Biochemist: Which surface does the binder cover? The target is a bacterial L-dopachrome isomerase: MPTLRILTNVSVQPDVRQSLLARASSAVAEMLGKPESYVMVVLEDGRDIIFGGSFDPTAYLELKSLGLPEDRTPDFSKTLCALVSDLLSVPPGRVYIEFASPPRHLFGWNSGTF

The starting design is a 64-residue minibinder: SREEREENLIYRRNLRRHIRSMRRTIRRLRAGPLNGRGRRQLRFYEEMLEYFERELAEVEEALQ

A model of the two together, with the target as the first chain:
Amino acid sequence: MPTLRILTNVSVQPDVRQSLLARASSAVAEMLGKPESYVMVVLEDGRDIIFGGSFDPTAYLELKSLGLPEDRTPDFSKTLCALVSDLLSVPPGRVYIEFASPPRHLFGWNSGTF
Amino acid sequence: SREEREENLIYRRNLRRHIRSMRRTIRRLRAGPLNGRGRRQLRFYEEMLEYFERELAEVEEALQ
């Protein structure tokens, strides 16, 4: 049940937003080896962000998934940084990523939890 | 452990509930009009059902 949140100061033009979201969704499904049908991607572009005292392009990512393999997060970080560089032209050194595997009872879907 | 077994019992119960809900939704969609939205919704629930059935089988094995 992966959810990728992308928060960035880069402004994404409306005519390419759907393509960006589709590419990110497909990349997350491939990276995790899971069916895309339960991947969610949220894009929050054009935000006010300062990082390292600079307003240069930057991004903050959250990847949450039930059963996230914690021993794989270094590889996921490489893949997500490559994705963000390709989609937003943000260098890897200006990308922060938080990974989370919520307890089943703290993740809701379909009017229930797990 | 006892905690692990209790968590798996809760997970099995919740998976069974989700599976029943999805099966009802699939039946409703198959009985209704097969337009583009209905076909996309049906594919979504069929893929989710397949995933949850595998998860249920795994947790049932762990509870043996």
């Amino acid at each position: 049940m992966p959810t990728l949140r992308i928060l960035t100061n880069v402004s994404v033009q409306p005519d390419v937003r759907q393509s960006l979201l589709a590419r990110a969704s497909s990349a997350v499904a491939e990276m995790l080896g899971k069916p895309e049908s339960y991947v969610m991607v949220v894009l929050e572009d054009g935000r006010d962000i300062i990082f390292g005292g600079s307003f240069d392009p930057t991004a903050y990512l959250e990847l949450k998934s039930l059963g996230l393999p914690e021993d794989r997060t270094p590889d996921f970080s490489k893949t997500l940084c490559a994705l963000v560089s390709d989609l937003l032209s943000v260098p890897p050194g200006r990308v922060y990523i938080e990974f989370a595997s919520p307890p089943r009872h703290l993740f809701g879907w379909n009017s229930g939890t797990f | 452990s006892r905690e692990e077994r209790e968590e798996n019992l809760i997970y099995r119960r919740n998976l069974r509930r989700h599976i029943r809900s999805m099966r009802r939704t699939i039946r409703r969609l198959r009985a209704g009009p097969l337009n583009g939205r209905g076909r996309r919704q049906l594919r979504f629930y069929e893929e989710m059902l397949e995933y949850f059935e595998r998860e249920l089988a795994e947790v049932e094995e762990a509870l043996q």

Structural biologist: Two binder helices cover a patch of target loops, including the aromatic Y38, W109 and F114, the polar S37 and the charged R104. All structures and binding effects here are computed rather than measured, and may be mistaken.

Biochemist: Round one swaps N14Q and M22T in the binder's first helix and E47D in its second. Is that a predicted improvement?

Structural biologist: Yes, and it becomes the current lead. The shorter D47 keeps the hydrogen bond to target S37 and adds contact with P35 and Y38. Q14 only grazes target T113 and F114, and T22 gives up target W109, which binder F44 and Y45 now reach. No single swap can take the credit.

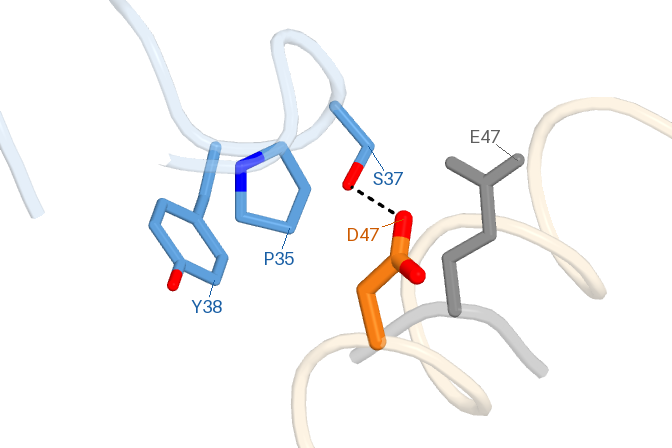
E47D near target P35, S37 and Y38, with the old side chain gray, the new one orange and target residues blue. Here and below, any dashes link polar atoms that lie close in one sampled model; the text counts only contacts that most of the models share.

Biochemist: Compare E50R, in the second helix, with the current lead. Which is predicted to bind more tightly?

Structural biologist: The lead. The variant has no reliable pose, yet E50 makes no lasting target contact, so the contacts don't explain it.

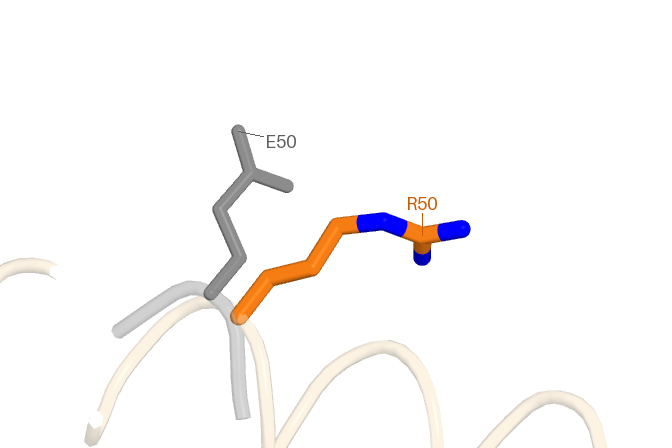
E50R, with no target residue close enough to draw.

Biochemist: Tell me what Y45W, on the same helix, does to predicted affinity.

Structural biologist: Raises it, so W45 stays. Both side chains rest against target W109; the larger indole probably covers that ring better.

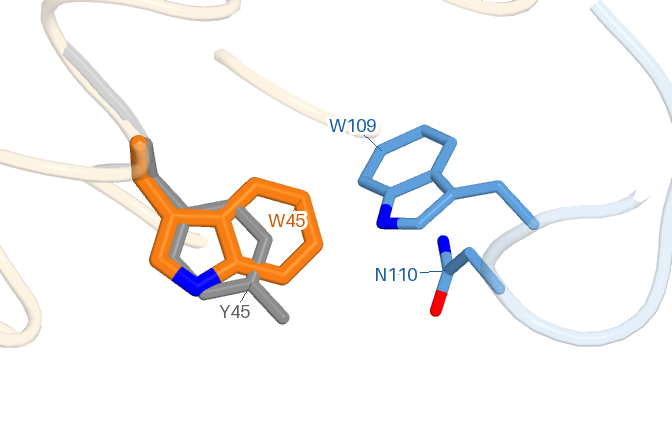
Y45W beside target W109 and N110.

Biochemist: Are M48V and Y51W, further along that helix, predicted to improve on the lead?

Structural biologist: No, they're a step backward. W51 adds target L66 to tyrosine's contact with M1, but the shorter V48 loses target M1 and Y38, keeping only W109. Binder Q14 also loses its hydrogen bonds to the backbone of target T113 and F114.

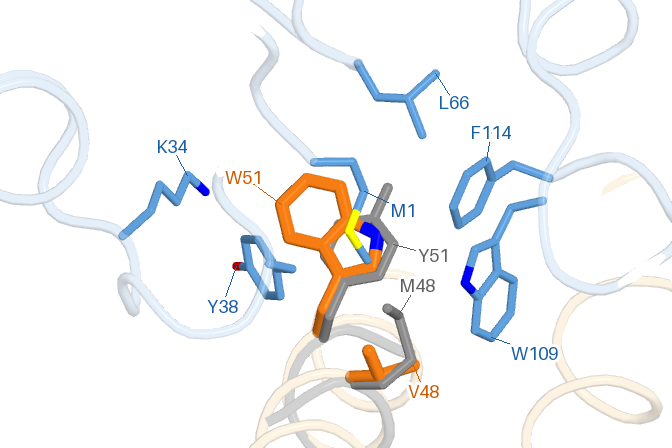
Y51W and M48V among target M1, Y38, L66 and W109.

Biochemist: Which binds more tightly in the model, Y51W alone or the lead?

Structural biologist: The lead. W51 reaches target L66 and F114 as well as M1, so the contacts offer no explanation for the setback.

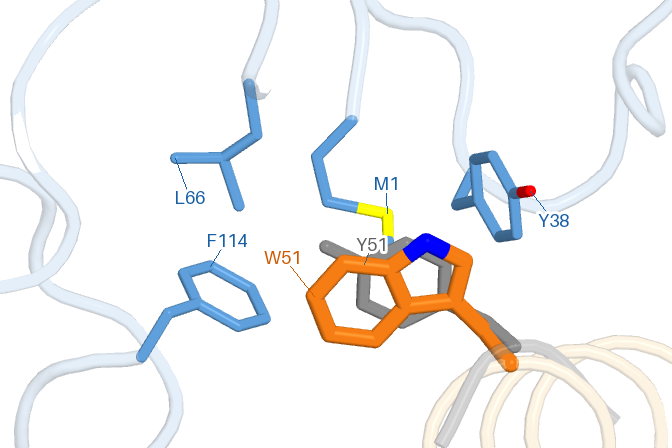
Y51W with target M1, Y38, L66 and F114.

Biochemist: What do E6R and E7D in the first helix, with Y51W and F52M, do to predicted affinity?

Structural biologist: They raise it, and all four carry forward. W51 again meets target M1, L66 and F114, while M52 keeps target W109 but releases F114. R6 stays clear of the target, and D7, like E7, only brushes R104. Binder N8 gains a hydrogen bond to target R104, and binder Y11 and Q14 settle against F114, though Q14 loses its backbone bonds. Perhaps flexible methionine accommodates the neighboring tryptophan, but nothing isolates that.

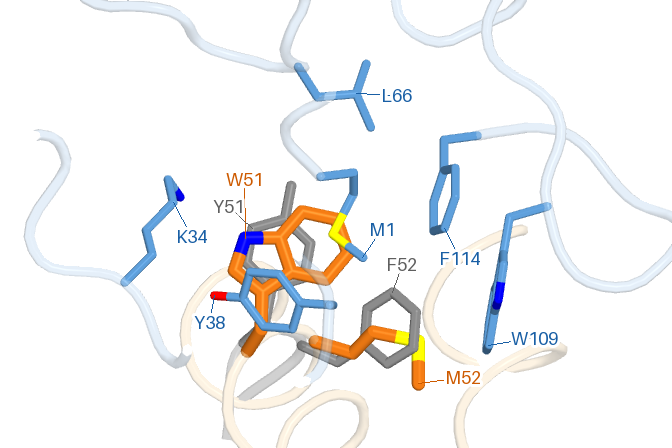
Y51W and F52M near target M1, L66, W109 and F114.

Biochemist: Is I10N, in the first helix, together with M48V a predicted improvement?

Structural biologist: Yes, and this is the new lead. Position 10 only skims target F114 either way. V48 loses target M1 but now holds both Y38 and W109. Valine may fit better among these new neighbors than in round four, though N10 could contribute.

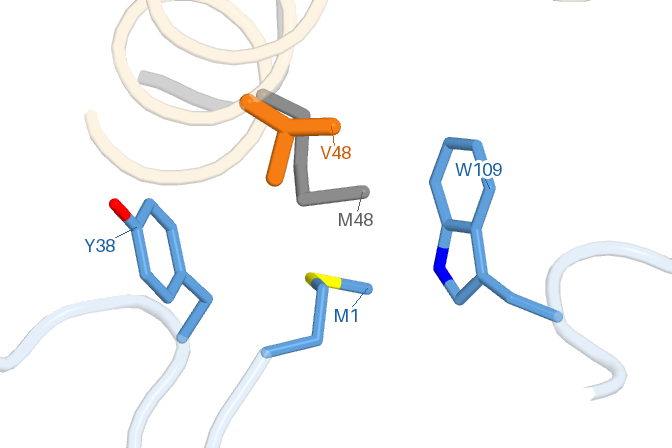
M48V with target M1, Y38 and W109.

Biochemist: Compare V48I plus W51E with the lead. Which does the prediction favor?

Structural biologist: The lead, by far. I48 keeps valine's partners. E51 forms a salt bridge with target K34 and still touches Y38, but gives up M1, L66 and F114, while binder F44 and D47 lose aromatic contacts. An exposed ion pair probably can't replace that nonpolar coverage.

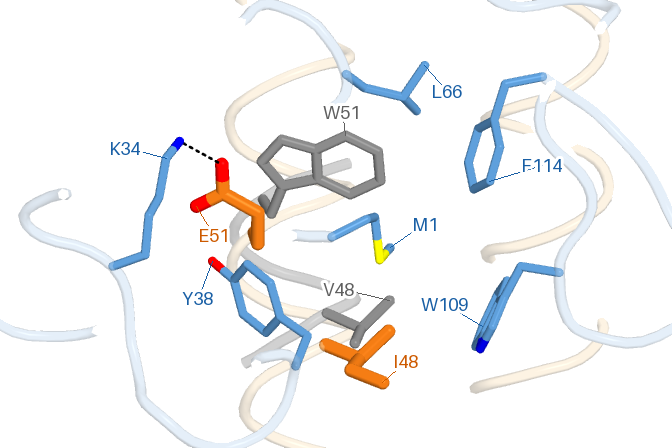
W51E and V48I near target K34, Y38, L66 and W109.

Biochemist: Tell me what T22I, F44Y and D47L do to modelled affinity.

Structural biologist: They lower it sharply, leaving no dependable pose. In the lead, T22 grazes target W109, F44 lies against S37, Y38 and W109, and D47 hydrogen-bonds to S37. Leucine's side chain can't make that bond, which is one possible cause.

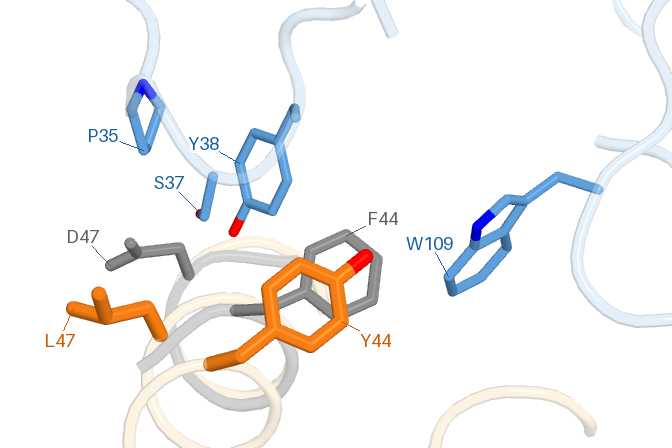
D47L and F44Y near target P35, S37, Y38 and W109.

Biochemist: Are Y11K, L15W, H18F and D47Y predicted to be an improvement?

Structural biologist: No, a large step backward, with no trustworthy pose. In the lead, Y11, L15 and H18 surround target F114, and H18 hydrogen-bonds to the backbone of target T113. Phenylalanine can't supply that bond, lysine brings positive charge near target R104, and the other swaps add bulk. Any could matter.

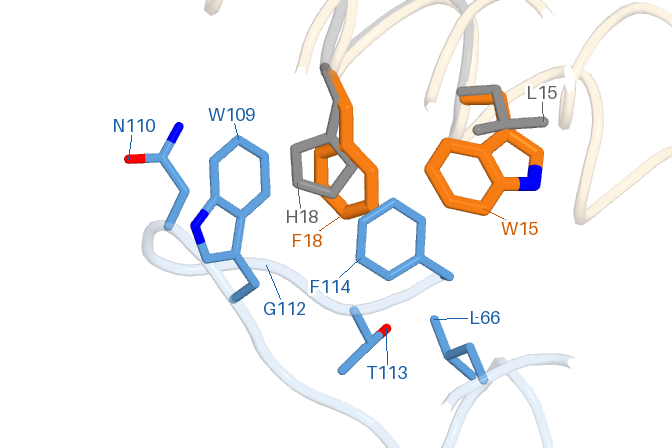
H18F and L15W near target W109, T113 and F114, laid onto the lead's pose.

Biochemist: D7E with F44L, or the lead: which is predicted to bind more tightly?

Structural biologist: The lead, by a wide margin. Its D7 now forms a salt bridge with target R104, which the longer E7 hardly reaches. L44 keeps target S37 and Y38 but loses W109. Either loss could be responsible.

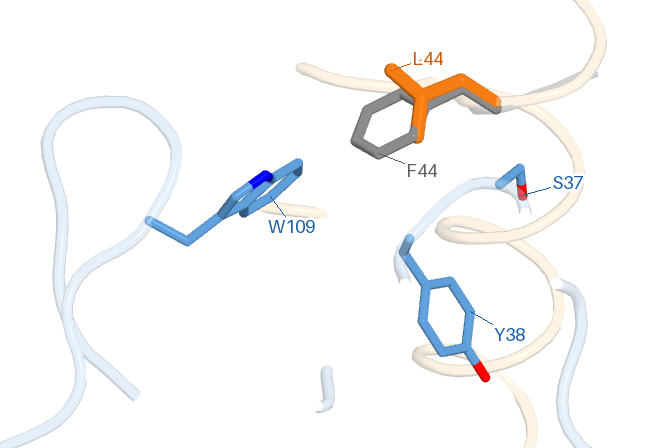
F44L with target S37, Y38 and W109.

Biochemist: What does L15F, in the first helix, do to predicted affinity?

Structural biologist: Lowers it greatly. Both residues touch target F114, but binder H18 now loses F114, and binder F44 loses target Y38 and W109. New hydrogen bonds, from binder Q14 to target T113 and from H18 to target N110, don't compensate. The ring may be too bulky, shifting the binder.

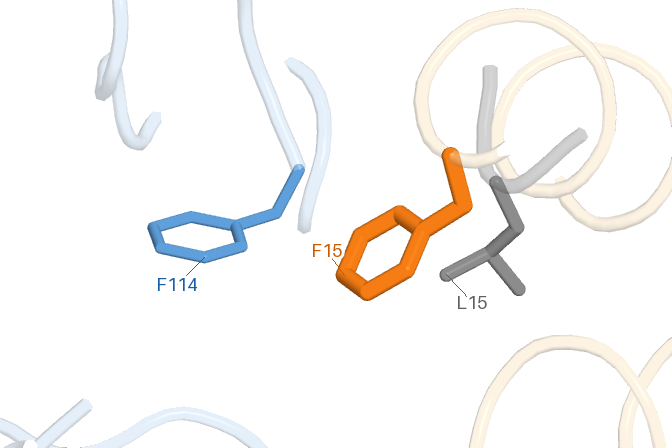
L15F beside target F114.

Biochemist: Is V48T a predicted improvement?

Structural biologist: No, it's far worse. T48 keeps target W109 but loses Y38, as does binder D47, and binder F44 loses W109. Threonine is about valine's size, so its hydroxyl probably suits this nonpolar spot poorly.

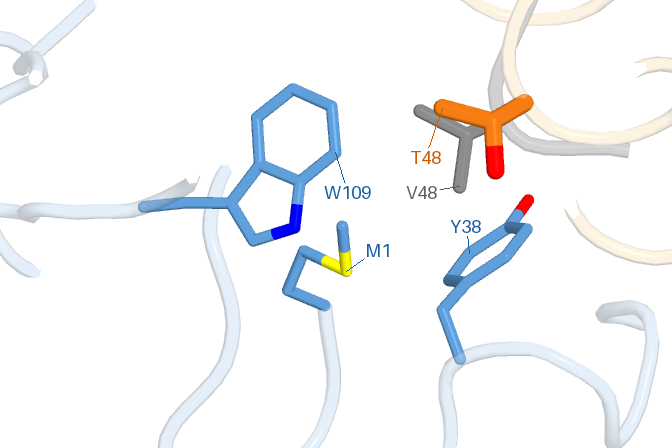
V48T with target M1, Y38 and W109.

Biochemist: Compare N8W, Y11W and W51L together with the lead. Which is expected to bind more tightly?

Structural biologist: The lead, by a long way; the variant's placement is uncertain. The swaps replace N8, which hydrogen-bonds to target R104, enlarge the ring between R104 and F114, and shrink the cover over target M1, Y38, L66 and F114. Their effects can't be separated.

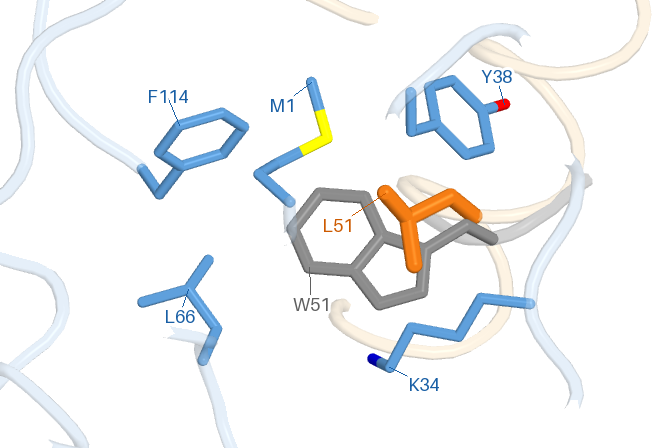
W51L near target M1, Y38, L66 and F114.

Biochemist: Tell me what N8D, Y11Q, Q14R and F44L do to computed affinity.

Structural biologist: They cut it steeply, and no convincing pose emerges. D8 could in principle pair with target R104, but the lead's Y11 ring and Q14, both against target F114, are replaced, as is the F44 ring that reaches target W109. Lost aromatic packing is a plausible cause.

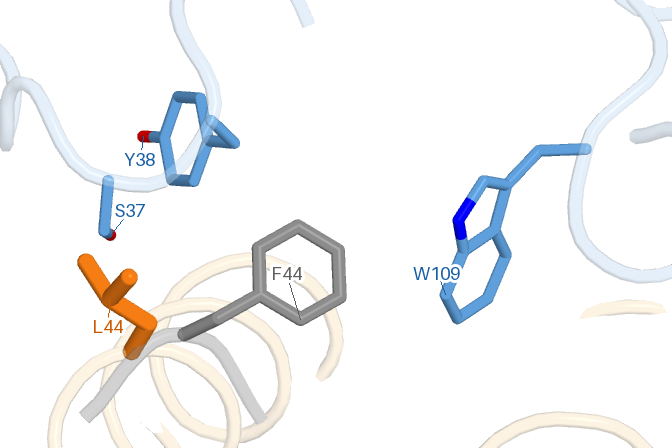
F44L near target S37, Y38 and W109, laid onto the lead's pose.

Biochemist: Is R43E, in the second helix, predicted to improve on the lead?

Structural biologist: No, they're roughly equal, so R43 stays. Arginine brushes target S37 and glutamate sits more firmly against it. Charge seems to matter little at this edge.

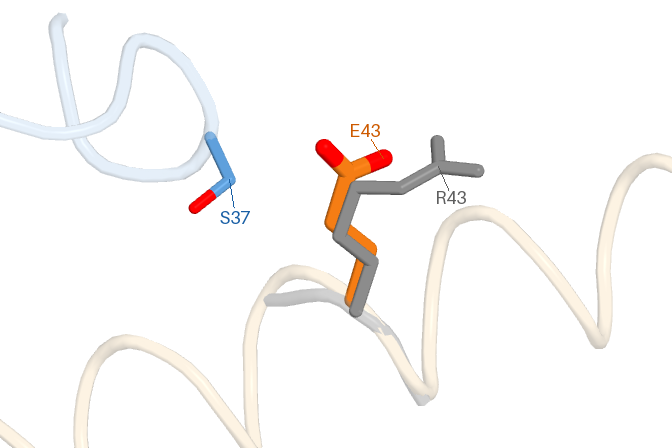
R43E beside target S37.

Biochemist: And Y11F against the lead: which is predicted to bind more tightly?

Structural biologist: Neither; they look equivalent, and Y11 stays. Both rings lie against target R104 and F114, suggesting the hydroxyl adds little.

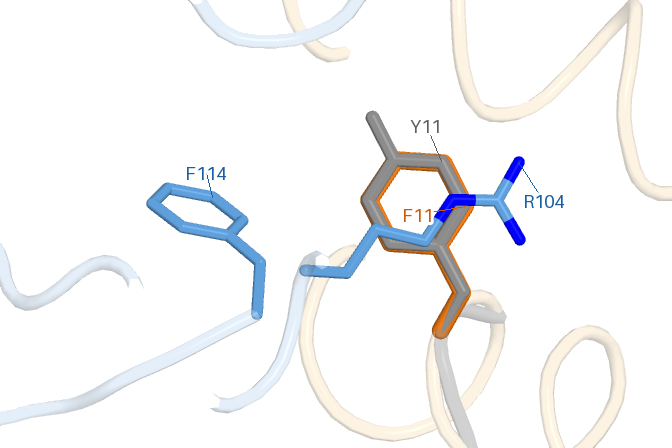
Y11F with target R104 and F114.

Biochemist: Which design is best overall?

Structural biologist: The lead from round seven, predicted to bind far better than the start, with a confidently modelled interface. It carries E6R, E7D, I10N, N14Q, M22T, Y45W, E47D, M48V, Y51W and F52M: SREERRDNLNYRRQLRRHIRSTRRTIRRLRAGPLNGRGRRQLRFWEDVLEWMERELAEVEEALQ

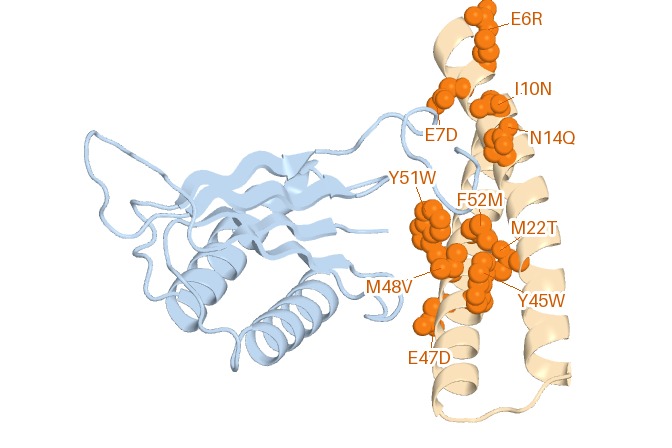
The final complex, with the target pale blue, the binder pale orange and side chains that differ from the start as orange spheres.

Biochemist: So what does this target want from a binder?

Structural biologist: The predictions favor nonpolar cover over its aromatic loops, with polar contacts around it. On the binder's second helix, that means F44 and a nonpolar V48 against target Y38 and W109, W45 and M52 on W109, and D47 bonding to target S37. W51 spans target M1, Y38, L66 and F114, but appears in improved designs only alongside other swaps.

On the first helix, they favor tyrosine or phenylalanine at 11, Q14 and a modestly sized L15 around target F114, H18 bonding to the backbone of target T113, and the short, polar D7 and N8 facing target R104.

They disfavor phenylalanine at 15, threonine at 48 and, for unclear reasons, arginine at 50. Replacing the ring at 44 or 51 with leucine, or at 51 with glutamate, also looks risky, though those swaps appear only in combinations.